The target is a nucleoprotein/polynucleotide-associated enzyme from Oceanospirillales, or possibly one domain of it.

Target sequence: MSLRDQLLKAGVANKKQHQQARTQKKQQKKQGVDDQAANRKRLDEERRQQVERDKELNRKREAERAEKEKQAQIRQIIETNRIARKDGETAYNFVDNKKIKKWYLDEKQSNELVNGRLAIARLGDDDYALISGKVAETLAARLADEADKYLLVNNKGKQDDVDEDDPYADYQIPDDLMW

Starting minibinder: SEREMREIFRNRMKQLIKRALNILRNFRKESPAVIREKVNELIQDGLKAIKDAYGEEEAAEDLLEAVALLQEGRIYKAVQLALGVYLERLKAAQ

The predicted pose of the binder on its target:
């Protein structure tokens, strides 16, 4: 990006008007030297702005590269640790993007998902991987706040919130429901 | 017949309601793994019962949030929500 292009973007006319209005009224008796100094000051400021924009672009580029590397590492961990599903008659339902998804698994794998020995990771739309609960725990620790993007089902070590005021603790089925 | 299918559905709802109430009553007395397994089966059986009677779209609309709550580990609330669904479906099927 050339200096000329930056001058067009930065609106040099507006900045020039402000500088000239504020500093010109009392200190412009040295017209020849002051005009050179004002021009050099303006060019130095534009150069400084260019350096800051280049630094910002570099920081953005480095952040994007780091994020891509992180995503690739997470995806590689999931793919490397993918466990083959065993077909069965036990339905296991889970939610992705407000839709119920269903797998038919053998009873052992279904129970292992329920108790957290297995987990479900998301690689994309309709691209789900069965992984061990241990791998899911490692991913969750590494992902922190982002874990929900990649881990749809992760039951290992979860404790449930129980409402102290349970409206059903003393619920008695009404006679019109005992049909 | 349609009367027979409605009676079958009502009976399935009554059994699901009883199971849900038992889960809630015993929630703190059983291990978390056993409770989670029972709630998973409760919701799956409810999805099937509603699907058989009203279709897959109705079953999903009824129980989507319950499946989501179970998946999030909010198991007590998942049972409460499922119980509410089964109670309302039983009343509507009378």
């Amino acid at each position: 990006m050339s200096l000329r292009d930056q001058l067009l973007k930065a609106g040099v006319a507006n900045k020039k008007q402000h500088q000239q209005a504020r500093t010109q009224k009392k200190q412009q008796k040295k017209q020849g030297v002051d005009d050179q100094a004002a021009n050099r000051k303006r060019l130095d400021e534009e150069r400084r702005q260019q350096v800051e924009r280049d630094k910002e672009l570099n920081r953005k580029r480095e952040a994007e590269r780091a994020e891509k590397e992180k995503q690739a590492q997470i995806r590689q961990i999931i793919e490397t640790n993918r466990i083959a599903r065993k077909d069965g008659e036990t339905a296991y339902n889970f939610v992705d993007n407000k839709k119920i998804k269903k797998w038919y698994l053998d009873e052992k794998q279904s129970n292992e998902l329920v108790n957290g020995r297995l987990a479900i990771a998301r690689l994309g739309d309709d691209d789900y991987a069965l992984i061990s609960g241990k791998v899911a725990e490692t991913l969750a620790a590494r992902l922190a706040d982002e874990a929900d993007k990649y881990l749809l089902v992760n039951n290992k070590g979860k404790q449930d919130d129980v409402d102290e005021d349970d409206p059903y603790a003393d619920y008695q089925i009404p006679d019109d429901l005992m049909w | 017949s349609e009367r027979e299918m409605r009676e079958i559905f009502r009976n399935r709802m009554k059994q699901l309601i009883k199971r849900a109430l038992n889960i809630l009553r015993n929630f703190r007395k059983e291990s978390p793994a056993v409770i989670r397994e029972k709630v998973n089966e409760l919701i799956q059986d409810g999805l099937k019962a509603i699907k058989d009677a009203y279709g897959e779209e109705e079953a999903a609309e009824d129980l989507l949030e319950a499946v989501a709550l179970l998946q999030e580990g909010r198991i007590y609330k998942a049972v409460q929500l499922a119980l509410g669904v089964y109670l309302e479906r039983l009343k509507a099927a009378q």

All structures and changes in binding described here are computed predictions, not laboratory measurements.

In the binder, L47S+K91E replaces a leucine resting on target Asn93 and a lysine with no lasting target contact. Does predicted binding drop? Yes, sharply, and the variant cannot be placed reliably on the target. Losing leucine's nonpolar bulk is a plausible cause, but the two swaps are not tested separately.

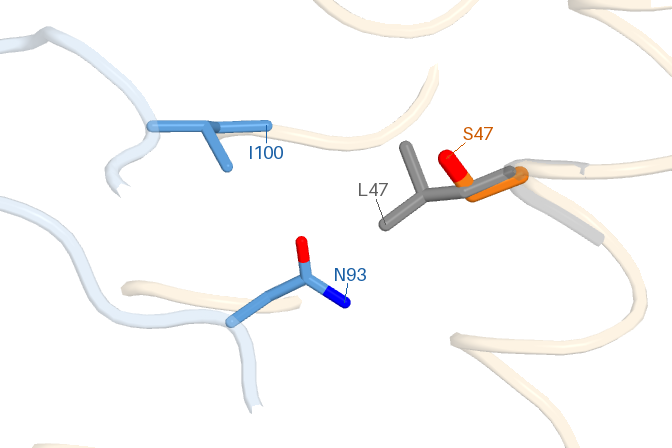
L47S is overlaid on the parent's pose, with the old side chain gray, the new one orange, and target Asn93 and Ile100 blue. The close-ups each come from a single predicted structure, whose polar contacts are dashed; the description keeps to bonds found in a majority of the models.

Is R74G, which removes a loop arginine grazing target Asp160, likely to make the binder stickier? No, likely less sticky, and its position on the target becomes uncertain. Glycine may loosen the loop, or the positive charge may matter beside this acidic stretch.

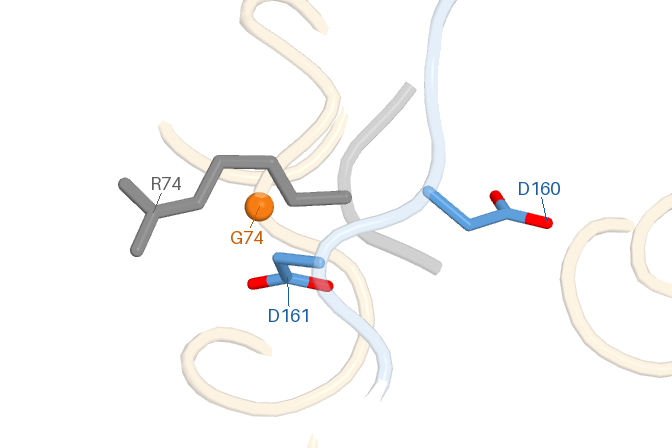
R74G is shown with target Asp160 and Asp161.

Binder Arg28, in the first helix, lies against target Val162. Would R28M improve on the parent? No, it is predicted to be a lateral change. Methionine finds no lasting partner, while binder Lys77 gains a salt bridge to target Asp163. The arginine's contact appears dispensable, and the parent stays.

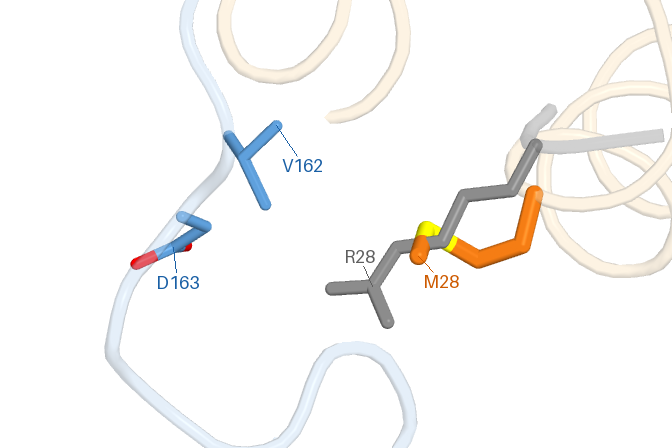
R28M is shown with target Val162 and Asp163.

Binder Gln71, in the third helix, hydrogen-bonds to the backbone of target Val95 and Leu152, nestles against both and Val153, and bonds through its own backbone to target Lys158. Is Q71V harmful or helpful? Very harmful, by prediction, leaving no dependable binding arrangement. Valine's side chain is shorter and cannot form hydrogen bonds, which probably explains the loss.

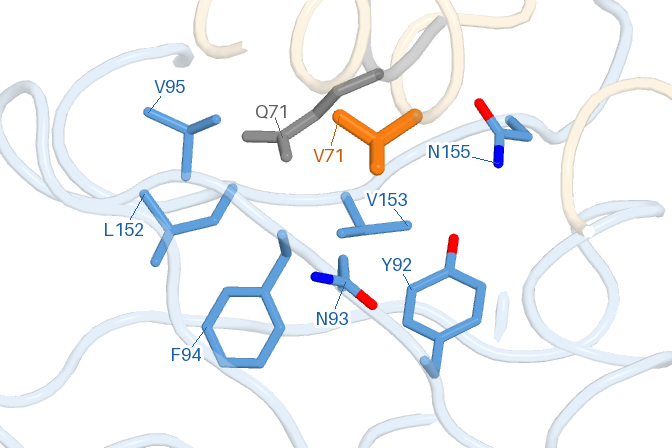
Q71V appears among target residues including Val95, Leu152 and Val153.

Q71I puts a larger nonpolar residue in place of the same backbone-binding glutamine. Does computed binding fall? Yes, steeply, again without a trustworthy placement. Since both branched side chains fail, the site seems to need glutamine's amide or its flexible reach.

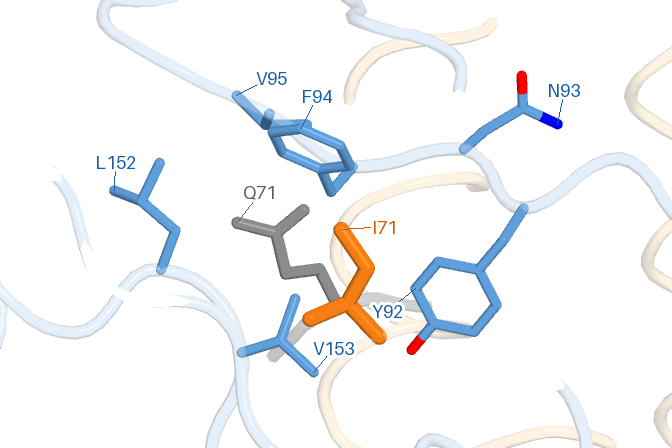
Q71I appears among target residues including Val95, Leu152 and Val153.

Binder Val67, a helical turn away, touches target Phe94 and Val95. Is V67L likely to make the binder stickier? Yes, likely stickier, and this variant becomes the parent. Leucine keeps both contacts and adds target Asn93 and Ile100, suggesting that it fills the space over these strands better. Nearby, binder Gln44 gains a hydrogen bond to the backbone of target Asn93, and binder Ala68 meets target Val95.

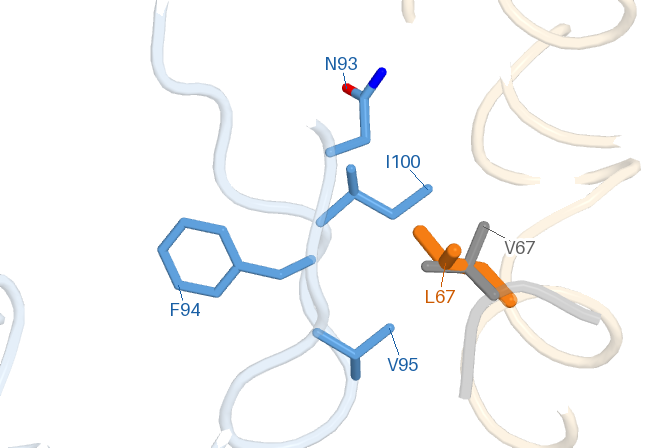
V67L is shown against target Asn93, Phe94, Val95 and Ile100.

Would K14Q, replacing a first-helix lysine that leans on target Trp179, give a better binder? No, the prediction is a sideways step, and the swap is not kept. Glutamine touches target Leu177 instead, apparently trading one peripheral contact for another.

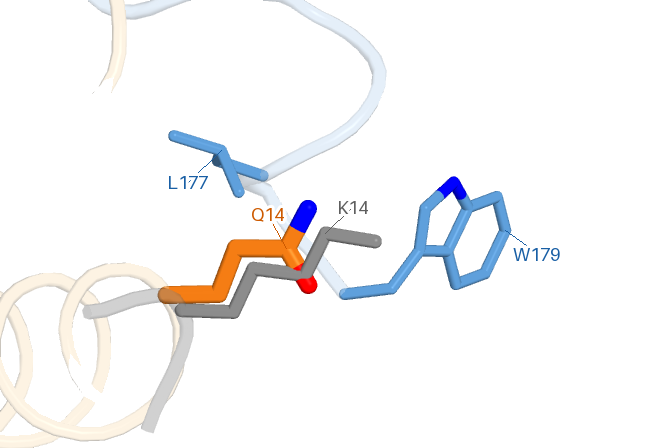
K14Q is shown with target Leu177 and Trp179.

In the current parent, Arg28 has no persistent contact with the target. Is R28W harmful or helpful? Neither; it is modelled as roughly neutral and is set aside. Tryptophan reaches target Val162 while contacts elsewhere come and go, so extra bulk here seems to buy little.

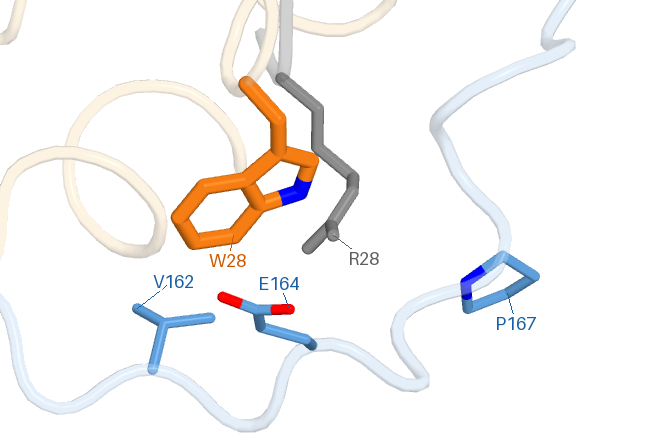
R28W appears beside target Val162, Glu164 and Pro167.

Binder Leu64, in the third helix, sits among target Val95, Lys98, Lys99 and Ile100. Does predicted binding drop with L64F? Yes, severely, and no convincing complex emerges. Phenylalanine is also hydrophobic, so the likely problem is the size and shape of its rigid ring.

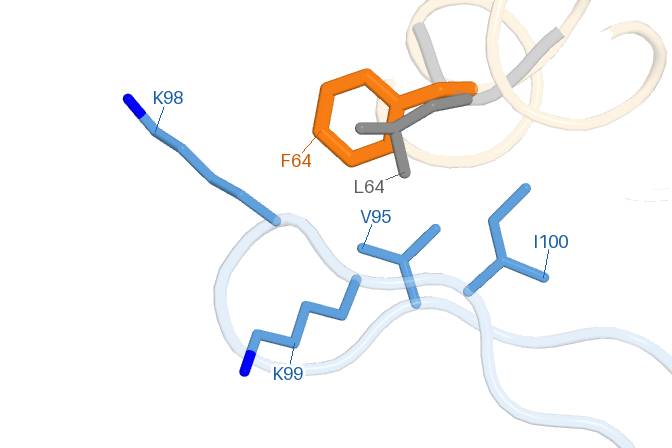
L64F is shown with target Val95, Lys98, Lys99 and Ile100.

Is L64E, which puts an acid where that leucine meets the target's valine, isoleucine and lysines, likely to make the binder stickier? No, likely far less sticky, with no reliable placement. Burying a charge probably costs more than the lysines can repay. Together with L64F, this suggests that both shape and nonpolar character matter.

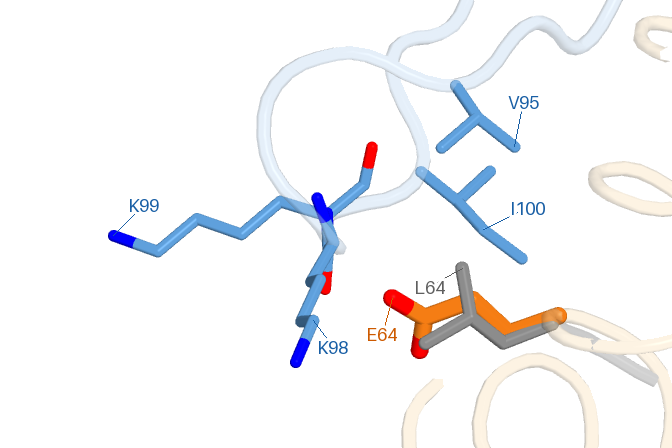
L64E is overlaid on the parent's pose beside target Val95, Lys98, Lys99 and Ile100.

Binder Glu37, in the second helix, rests against target Val114. Would E37Q improve on the parent? Yes, it is a predicted improvement and is carried forward with V67L. Glutamine keeps that contact and adds a hydrogen bond to target Asn111. A neutral amide can donate as well as accept hydrogen bonds, and may sit more comfortably beside valine than a charge does.

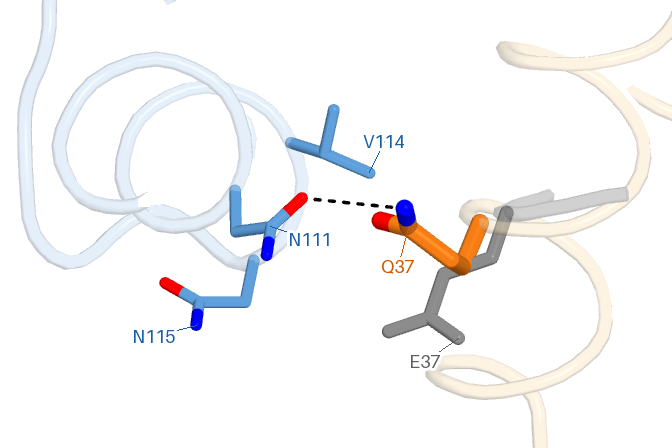
E37Q is shown with target Asn111, Val114 and Asn115.

Is N22G, removing a first-helix asparagine that only brushes target Trp179, harmful or helpful? Neither, by computation, so the parent stands. Glycine makes no lasting contact, and binder Arg28 picks up a salt bridge to target Glu164. The asparagine seems to contribute little.

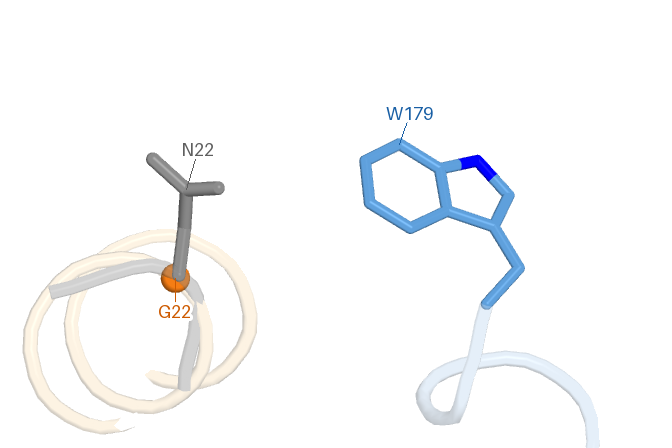
N22G is shown near target Trp179.

Binder Leu67 spans target Asn93, Phe94, Val95 and Ile100. Does modelled binding fall with L67K? Yes, drastically, and the binder no longer has a well-defined position. Lysine probably brings an uncompensated charge into a largely hydrophobic patch that accepts valine and prefers leucine.

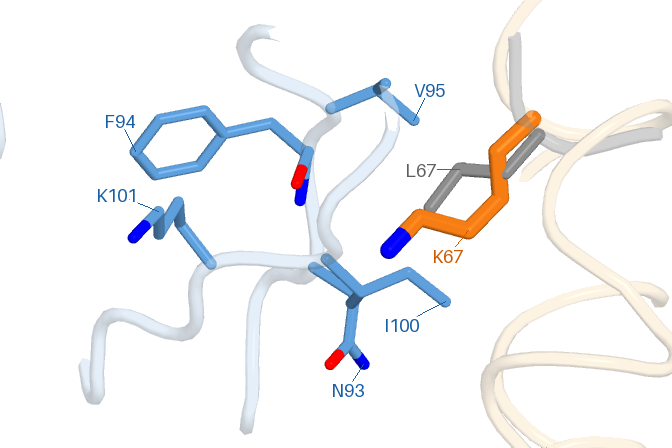
L67K is overlaid on the parent's pose near target Asn93, Phe94, Val95 and Ile100.

Binder Arg28 now skims target Val162, Asp163 and Glu164, while binder Arg36, in the second helix, lies against target Val114 and Asn155. Is R28I+R36K likely to make the binder stickier? No, likely much less sticky. Isoleucine just reaches target Glu164, lysine hydrogen-bonds to the backbone of target Asn155 and Lys158, and binder Leu24 loses touch with target Pro167. These contacts do not readily explain so large a loss. The earlier tolerance at position 28 casts suspicion on R36K, but neither swap is isolated.

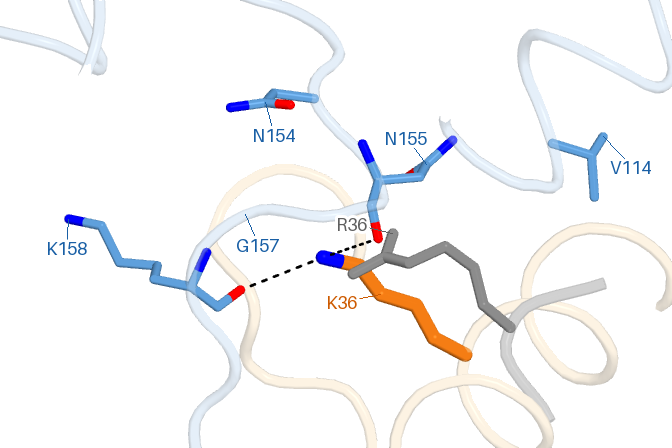
R36K appears among target residues including Val114, Asn155 and Lys158.

Binder Lys51, in the second helix, sits near the like charge of target Lys102, and binder Gln80, in the fourth, makes a backbone hydrogen bond to target Tyr171. Would K51E+Q80R give a better binder? Yes, an improvement is predicted, and both swaps join the parent. Glutamate forms a salt bridge with target Lys102, and arginine lies against target Tyr171. Binder Arg36 also gains a salt bridge to target Asp160 and a hydrogen bond to the backbone of target Val114, though the first helix sheds some contacts. Turning repulsion into attraction is an appealing explanation, but the credit belongs to the pair.

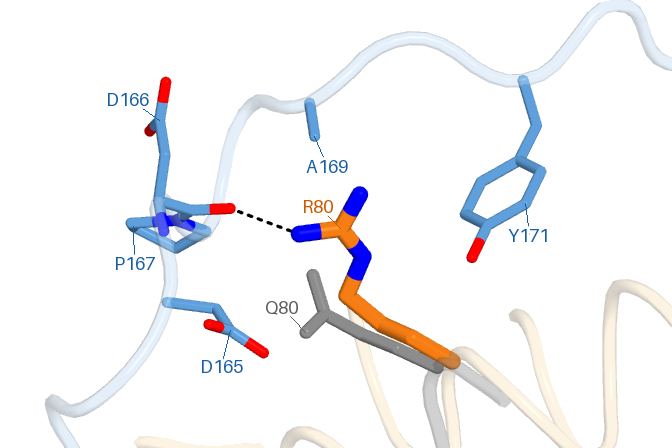
Q80R appears with target residues including Asp166, Pro167 and Tyr171.

Is R80L, which takes that arginine off target Tyr171, harmful or helpful? Neither; it is predicted to be about neutral and is not adopted. Leucine only grazes target Asp166 and Tyr168, and binder Arg36 loses its hydrogen bond to target Val114. Arginine seems inessential at position 80, which indirectly points to K51E in the previous gain.

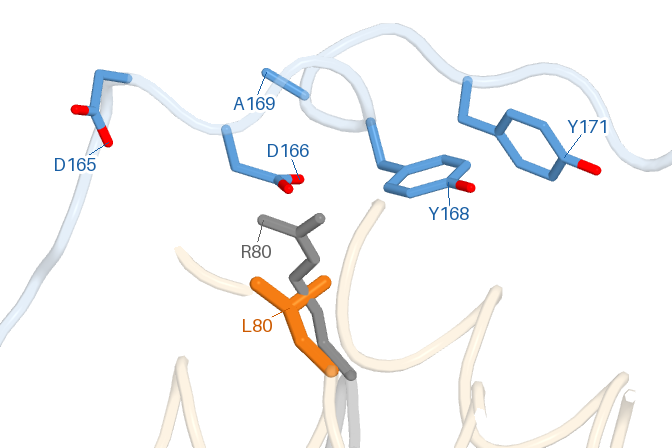
R80L appears with target residues including Asp166, Tyr168 and Tyr171.

Binder Tyr76, in the fourth helix, rests on target Asp166 and Pro167 and hydrogen-bonds to the proline's backbone. Does expected binding drop with Y76R? No, it holds steady, and the parent is retained. Arginine bonds to the backbone of target Asp163 instead, suggesting that this loop can accommodate different polar partners.

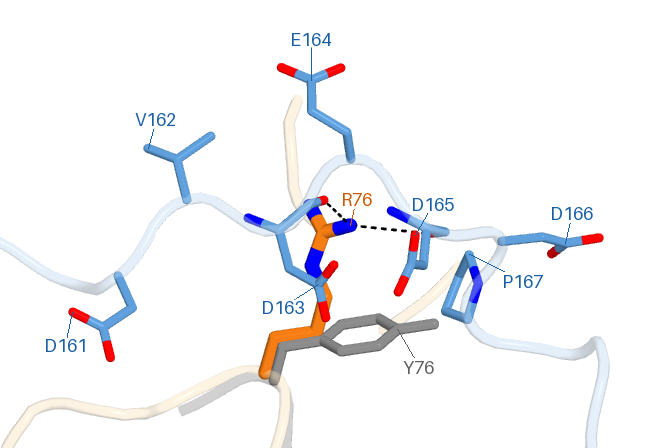
Y76R is shown along the target stretch from Asp161 to Pro167.

The best design overall carries V67L+E37Q+K51E+Q80R and is predicted to bind far better than the start, with a confidently modelled interface.

Final sequence: SEREMREIFRNRMKQLIKRALNILRNFRKESPAVIRQKVNELIQDGLKAIEDAYGEEEAAEDLLEALALLQEGRIYKAVRLALGVYLERLKAAQ

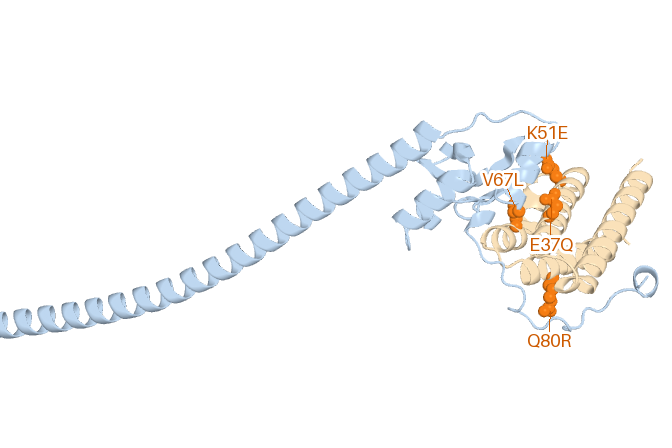
The final complex shows the target in pale blue and the binder in pale orange, with side chains that differ from the start as orange spheres.

What does this target want from a binder? The predictions favor leucines at binder positions 64 and 67, fitted against the target strands around Val95 and Ile100, and glutamine at 71 to hydrogen-bond to the target backbone. Around that core, they favor glutamine at binder position 37, facing target Asn111, and probably an acid at 51, facing target Lys102. Binder Arg74 is worth keeping, as are Leu47 and Arg36, although the evidence for those two comes from paired swaps.

The predictions argue against a charge at binder position 64 or 67, an aromatic ring at 64, a branched nonpolar residue at 71, and glycine at 74. Binder positions 14, 22, 28, 76 and 80 tolerate the single swaps tried but gain nothing from them.